Biochemist: What surface of the target does this binder cover?

Structural biologist: A patch of loops on a putative bacterial blue copper protein, where prolines, methionine and leucine lie among polar and charged residues. Every structure and binding outcome here is a prediction from a modelled interface, not a measurement.

Biochemist: The target sequence is: MSVRTGVTTLIAVAAVFTLTSCGGESQGSTEQAPVEISVKNLAYSPNSVTVHTGQTVTWIFEDQGMPHDVVFAELGIKSDLQGSGTYSQTFDKAGTFTYTCTPHPNMTGTIIVEE

The starting 67-residue minibinder is: DHERQLRVDRKNWGILFRFQNGFEKGTLSRKELLKLKKKVIRILKKYPHGVSPEYIRILKDLSNQVQ

In silico complex, binder last:
């Protein structure tokens, strides 16, 4: 029965080297909430959003298979017709941009882009 | 505006989109396109305000190319 509890050197040293903080890494990335627009019931919702230059807006096509698109005539931008999935557009220029759906009358929306 | 616009239902939208895609992607035969063309013309006549003017022009242009 030899029990060497030789515990003289215990914890003090190990604690010092575990000061590596977890989550010490910080990335200076921007954490804006996603800007998302629902496409359903023959409408864009919300139909007006404000973003800053460099931000991306995502349209989610969820009108039960009804195809829609996103057309900014002033910008020369036209998405494909989609019955599902998403479409994203990044806005690099400040302004107010109205968009429409090619097949469906009275489907309109607005993106306001601030510096 | 007092006048109500008649809506195109989901089945008829499916016909319009199938005609456009089948023509543009080359996935339908001429016989199939002619059958859909008849339906497209009927839909556009029945619902003159239910489809945007731009899309009507697209569909009419495509239908003129199916002989």
């Amino acid at each position: 029965m030899s029990v060497r509890t030789g515990v003289t050197t215990l914890i003090a040293v190990a604690a010092v080297f575990t000061l590596t903080s977890c989550g010490g890494e910080s990335q200076g990335s921007t954490e804006q909430a996603p800007v998302e627009i629902s496409v359903k019931n023959l409408a864009y919702s919300p139909n007006s959003v404000t973003v800053h230059t460099g931000q991306t807006v995502t349209w989610i096509f969820e009108d039960q298979g009804m195809p829609h698109d996103v057309v900014f005539a002033e910008l020369g931008i036209k998405s494909d017709l989609q019955g599902s999935g998403t479409y994203s557009q990044t806005f690099d220029k400040a302004g107010t941009f109205t968009y429409t759906c090619t097949p469906h009358p009275n489907m309109t929306g607005t993106i306001i882009v601030e510096e | 505006d007092h006048e109500r616009q008649l809506r195109v239902d989901r089945k008829n939208w499916g016909i319009l989109f199938r005609f456009q895609n089948g023509f543009e992607k080359g996935t339908l035969s001429r016989k199939e396109l002619l059958k859909l063309k008849k339906k497209v013309i009927r839909i556009l006549k029945k619902y003159p305000h239910g489809v945007s003017p731009e899309y009507i022009r697209i569909l009419k242009d495509l239908s003129n190319q199916v002989q």

We begin with Phe17→Trp/Val51→Trp. Binder Phe17, in helix 1, rests against target Pro67, Leu81 and Pro103, while loop residue Val51 grazes target Pro103 and Pro105. Does this variant bind worse than the start?

Structural biologist: Yes, it is predicted to be far worse, with no reliable placement on the target. Two bulky indoles may crowd the interface, but their effects can't be separated. The start remains the parent sequence, which only an improvement replaces.

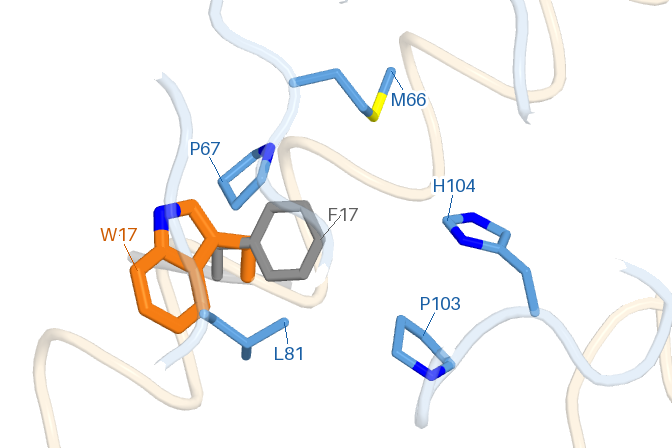
Phe17→Trp near target Pro67, Leu81 and Pro103, with the old side chain gray, the new one orange and target residues blue. Throughout, dashed lines are the polar contacts of just the one model drawn; the text goes by what most predictions agree on, which may be fewer bonds.

Biochemist: Next is Gly50→Phe/Val51→Tyr/Tyr55→Phe. In the binder's loop, Gly50 brushes target Pro105 and Val51 brushes Pro103 and Pro105; in helix 3, Tyr55 lies against target Thr102 and Pro103. Does this improve or spoil binding?

Structural biologist: It spoils predicted binding badly, and no dependable complex emerges. The loop may lack room for aromatic rings, or the tyrosine hydroxyl at 55 may matter.

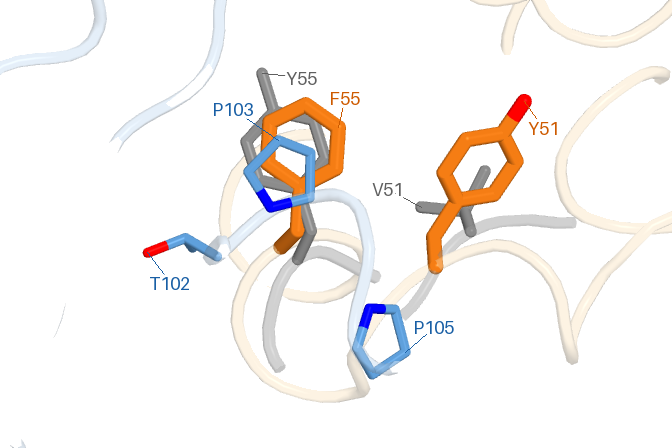
Tyr55→Phe and Val51→Tyr beside target Thr102, Pro103 and Pro105.

Biochemist: The binder's loop residue Ser52 hydrogen-bonds to the backbone of target Thr102, makes a backbone-to-backbone bond with Pro103 and contacts Pro105. Does Ser52→Gln disrupt association?

Structural biologist: Yes, modelled association is severely disrupted, leaving no trustworthy pose. Glutamine is also polar, but probably too long to sit so near the target's backbone.

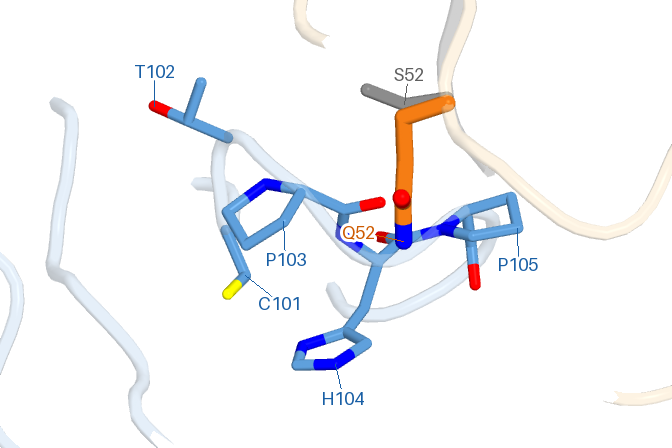
Ser52→Gln overlaid on the parent's pose, near target Thr102, Pro103 and Pro105.

Biochemist: Binder Arg7, in helix 1, only skims target Leu42. Tell me whether Arg7→Leu affects binding.

Structural biologist: It seems to: predicted binding weakens sharply, and the binder's position becomes uncertain. That faint contact doesn't explain so large a loss.

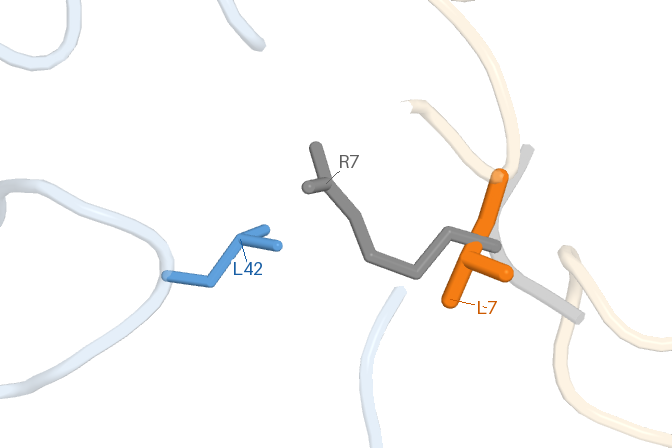
Arg7→Leu beside target Leu42.

Biochemist: Ser52→Tyr returns to the binder serine facing target Thr102, Pro103 and Pro105. Is this variant worse than the parent sequence?

Structural biologist: Yes, far worse in the prediction, without a settled pose. As with glutamine, the likely problem is a large side chain in a tight space.

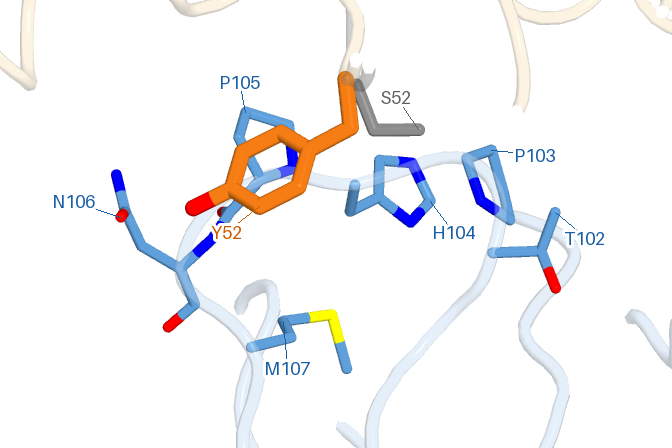
Ser52→Tyr overlaid on the parent's pose, along target Thr102 through Met107.

Biochemist: Val51→Leu changes the binder loop residue that lightly touches target Pro103 and Pro105. Does it help or harm binding?

Structural biologist: It greatly harms computed binding, and no reliable arrangement appears. Those slight contacts offer little explanation; perhaps valine's branching near the backbone helps shape the loop.

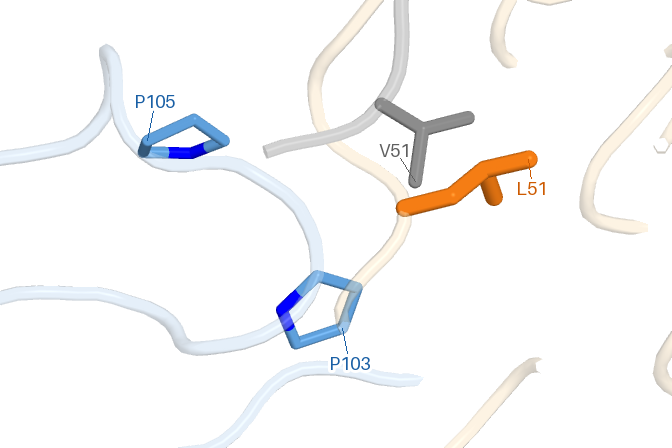
Val51→Leu beside target Pro103 and Pro105.

Biochemist: Binder Gln5, in helix 1, has no consistent target contact. Does Gln5→Ser disrupt association?

Structural biologist: No, association is predicted to improve. Serine makes no consistent contact either, so the contacts don't explain the gain. Ser5 joins the parent sequence.

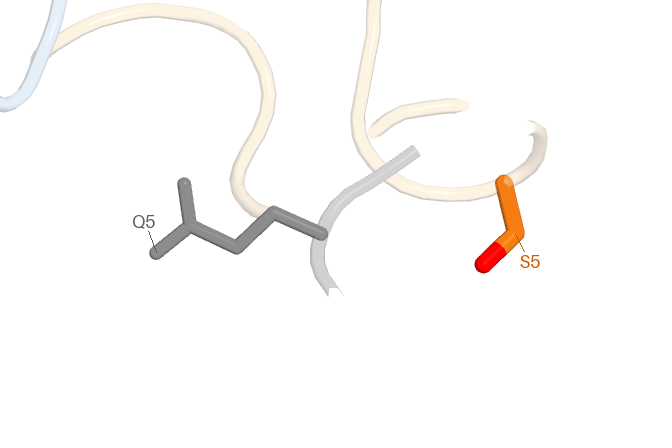
Gln5→Ser, with the old binder overlaid on the new pose and no target residue close enough to draw.

Biochemist: The next step is Trp13→Phe/Phe17→Ser/Tyr55→Trp. In binder helix 1, Trp13 contacts target Met66, Pro103 and His104, and Phe17 now contacts Met66, Pro67 and Pro103. Binder Tyr55 meets target Thr102 and Pro103. Tell me whether binding changes.

Structural biologist: It seems to: predicted binding improves greatly, and all three mutations carry forward. The pose shifts. Binder Phe13 sits against target Pro67, Pro103 and His104, Ser17 against Pro67 and Leu81, and Trp55 against Leu81, Thr102 and Pro103.

Binder Asp9 and Gln20 also reach target Met66 and Leu81, respectively. Binder Arg10 trades its salt bridge and hydrogen bond with target Asp63 for a hydrogen bond to Gln64's backbone, and binder Ser52 loses its backbone bond to target Pro103. Smaller side chains may let helix 1 settle while the indole covers more nonpolar surface, but no single mutation can take the credit.

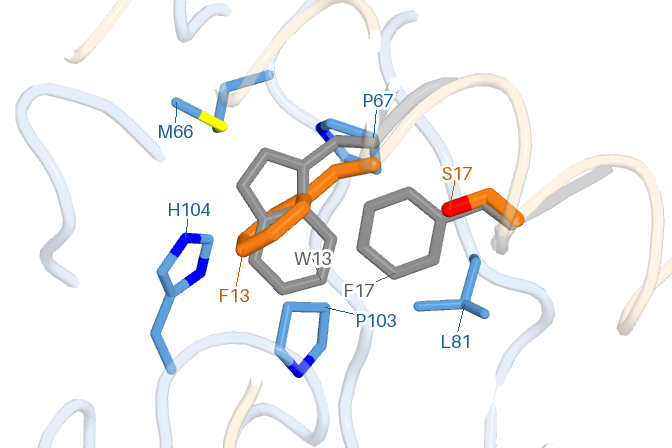
Trp13→Phe and Phe17→Ser near target Pro67, Leu81 and Pro103, with the old binder overlaid on the new pose.

Biochemist: Binder Gly14, in helix 1, just brushes target Pro67. Is Gly14→Lys worse than the new parent sequence?

Structural biologist: Yes, its predicted binding is much worse. Lysine reaches target Gly65, but binder Asp9 loses its packing against target Met66, and Arg10 against Gln64. The added bulk may push this part of the helix away.

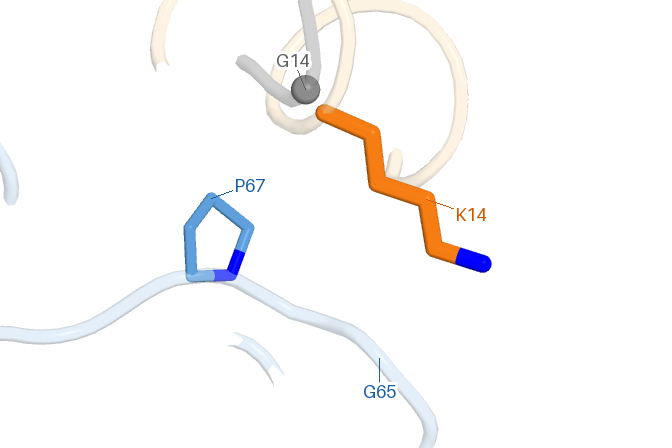
Gly14→Lys beside target Gly65 and Pro67.

Biochemist: Gly14→Ala replaces the same glycine near target Pro67. Does that improve or spoil binding?

Structural biologist: It strongly spoils modelled binding, with no convincing pose. Alanine normally favors helices, so I infer that even a methyl group is too much here.

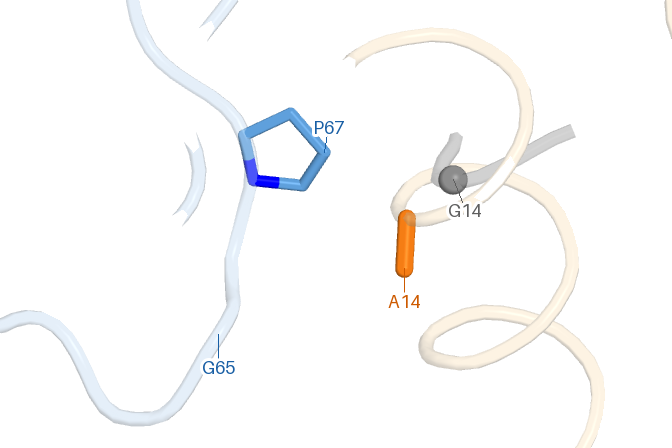
Gly14→Ala overlaid on the parent's pose, near target Gly65 and Pro67.

Biochemist: Consider Phe13→Leu/Ser17→Ile/Ser52→Met. Binder Phe13 meets target Pro67, Pro103 and His104; Ser17 meets Pro67 and Leu81; Ser52 bonds to Thr102's backbone and touches Pro105. Is association disrupted?

Structural biologist: Yes, heavily, according to the prediction. In a shifted pose, binder Leu13 merely grazes target Gly65, Met66 and Pro67, Ile17 keeps serine's partners, and Met52 contacts His104. Binder Asn21 gains target Asp80, Glu54 gains Pro105, and Trp55 swaps Thr102 for Pro67, while binder Asp9 and Arg10 both lose target Met66. Removing the ring at 13 may contribute, since aromatic faces pack well against prolines.

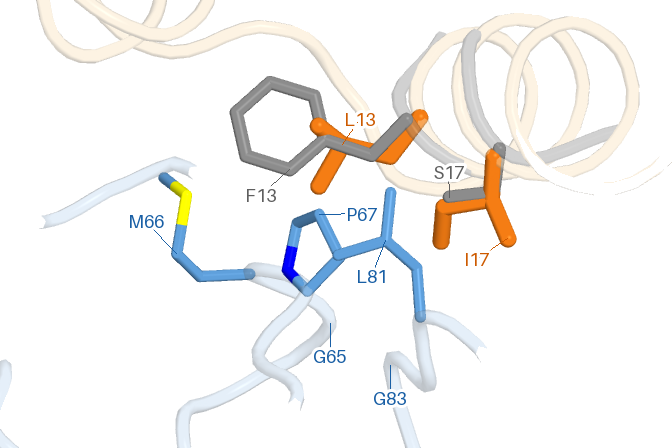
Phe13→Leu and Ser17→Ile near target Met66, Pro67 and Leu81, with the old binder overlaid on the new pose.

Biochemist: Next comes Gly50→Lys/Trp55→Tyr. Binder Gly50 now has no regular target contact, while Trp55 spans target Leu81, Thr102 and Pro103. Tell me whether binding is affected.

Structural biologist: It seems so: computed binding weakens greatly. Binder Lys50 finds no steady partner, and Tyr55 keeps target Thr102 and Pro103 but misses Leu81. Target Met66 gains binder Phe13 and loses Asp9, and binder Ser52 loses its bond to target Thr102. The smaller ring plausibly covers too little, though lysine could contribute.

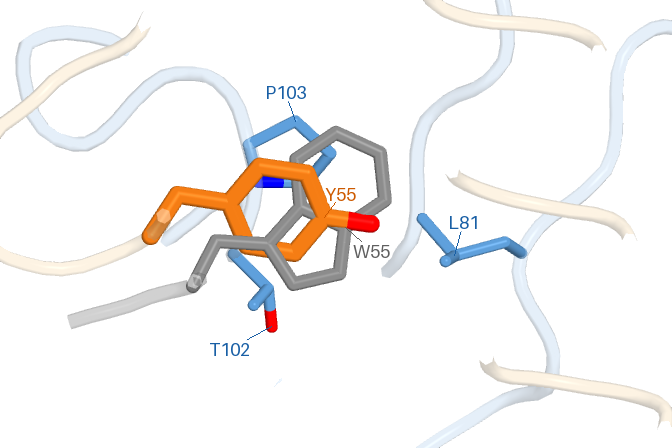
Trp55→Tyr beside target Leu81, Thr102 and Pro103.

Biochemist: Now Asp9→Leu/Arg10→Lys/Ile58→Arg. In binder helix 1, Asp9 contacts target Met66, while Arg10 lies along Gln64 and Met66 and bonds to Gln64's backbone. Binder Ile58, in helix 3, skims target Thr102. Is this variant worse?

Structural biologist: Yes, it is expected to bind far worse, and can't be placed confidently. Lysine may not reproduce the packing and hydrogen bonding of arginine's flat guanidinium group, but any of the three could be responsible.

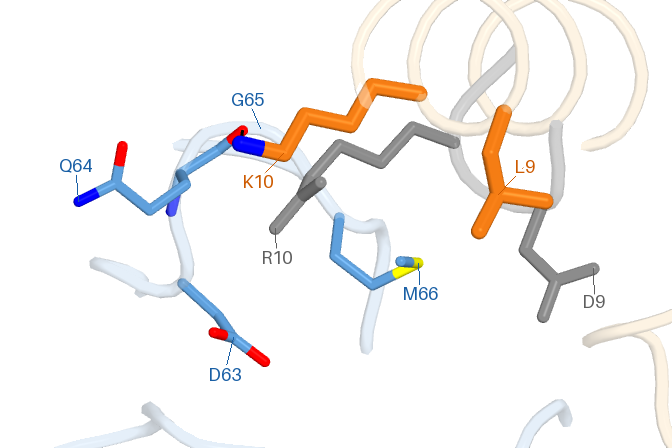
Arg10→Lys and Asp9→Leu beside target Asp63, Gln64 and Met66.

Biochemist: Binder Ser17 sits against target Pro67 and Leu81. Does Ser17→Leu tend to improve or spoil binding?

Structural biologist: It spoils predicted binding severely, leaving no reliable pose. Despite the nonpolar neighbors, this arrangement seems to need a small residue. Phenylalanine fits the earlier pose, but with different residues around it.

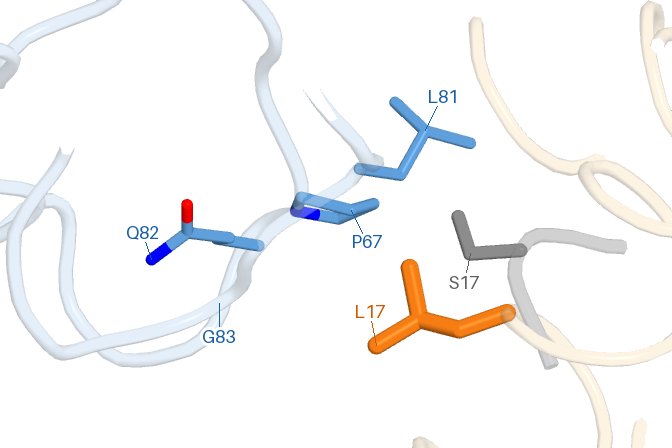
Ser17→Leu beside target Pro67, Leu81, Gln82 and Gly83.

Biochemist: Gly50→Arg/Leu62→Tyr changes the binder's loop and helix 3, where neither old residue consistently touches the target. Does it disrupt association?

Structural biologist: No, modelled association is promoted, and both mutations enter the parent sequence. Binder Arg50 has no steady partner, and Tyr62 only brushes target Lys78. These contacts don't account for the gain, and neither mutation is tested alone.

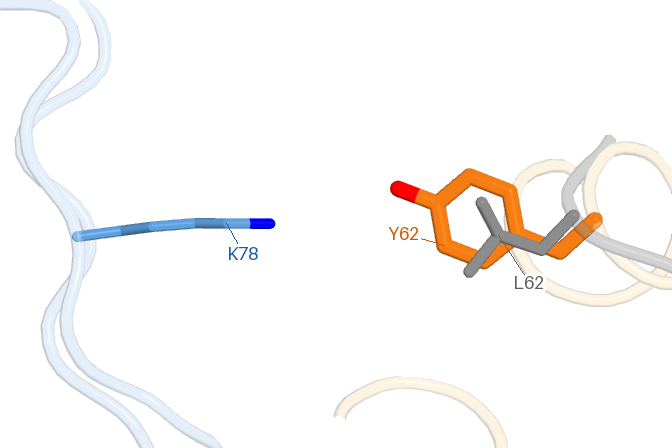
Leu62→Tyr beside target Lys78.

Biochemist: Take Asp9→His/Ser52→Asn/Tyr62→Trp. Binder Asp9 rests on target Met66, Ser52 now contacts only Pro105, and Tyr62 grazes Lys78. Tell me whether this step affects binding.

Structural biologist: It seems to: predicted binding falls steeply. Binder His9 scarcely reaches target Met66, and Trp62 has no steady contact. Binder Asn52 keeps target Pro105 and adds a hydrogen bond to Thr102's backbone. That bond apparently can't offset lost packing or added bulk.

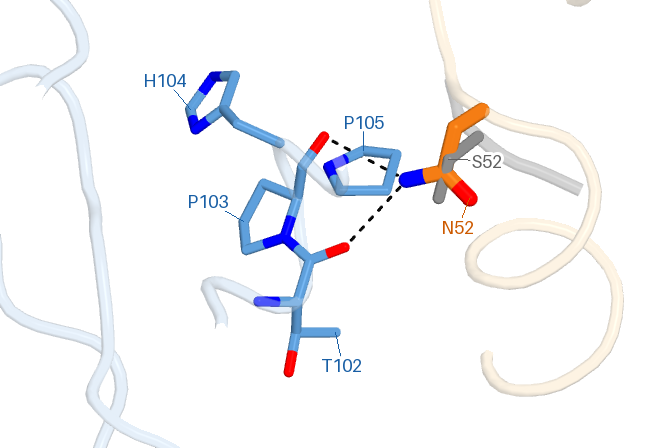
Ser52→Asn beside target Thr102, Pro103, His104 and Pro105.

Biochemist: Which design comes out best overall?

Structural biologist: The one carrying Gln5→Ser/Trp13→Phe/Phe17→Ser/Gly50→Arg/Tyr55→Trp/Leu62→Tyr. It is predicted to bind far better than the start, with a confidently modelled interface.

Its sequence is: DHERSLRVDRKNFGILSRFQNGFEKGTLSRKELLKLKKKVIRILKKYPHRVSPEWIRILKDYSNQVQ

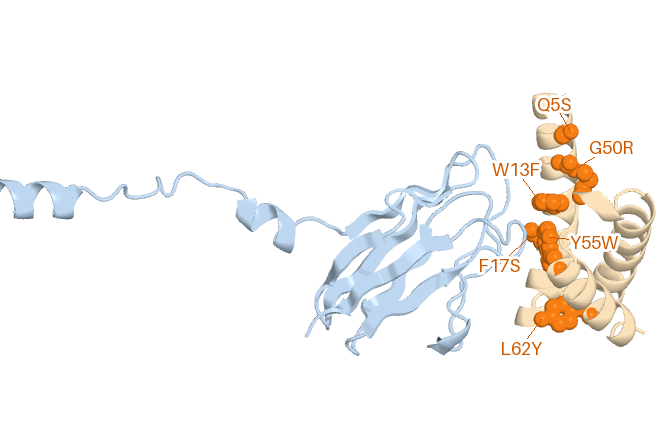
The whole final complex, with the target pale blue, the binder pale orange and side chains that differ from the start as orange spheres.

Biochemist: So what does this target want from a binder?

Structural biologist: The predictions favor aromatic rings over its nonpolar loops: binder Phe13 against target Pro67, Pro103 and His104, and binder Trp55 across target Leu81, Thr102 and Pro103. Beside these, they favor small binder residues: Gly14, Ser17 and Ser52.

Polar side chains line the rim. Binder Asp9 and Arg10 cover target Met66, with Arg10 also bonding to Gln64's backbone. Binder Gln20 and Asn21 meet target Leu81, and binder Glu24 and Lys25 form salt bridges with target Lys78 and Asp80, respectively, though no mutation tests those four positions.

The predictions argue against enlarging binder positions 14, 17 or 52, or putting leucine in place of Arg7 or Val51, however faint their contacts. On the weaker evidence of combined mutations, they also discourage removing the ring at 13, shrinking the one at 55, or replacing Asp9 and Arg10.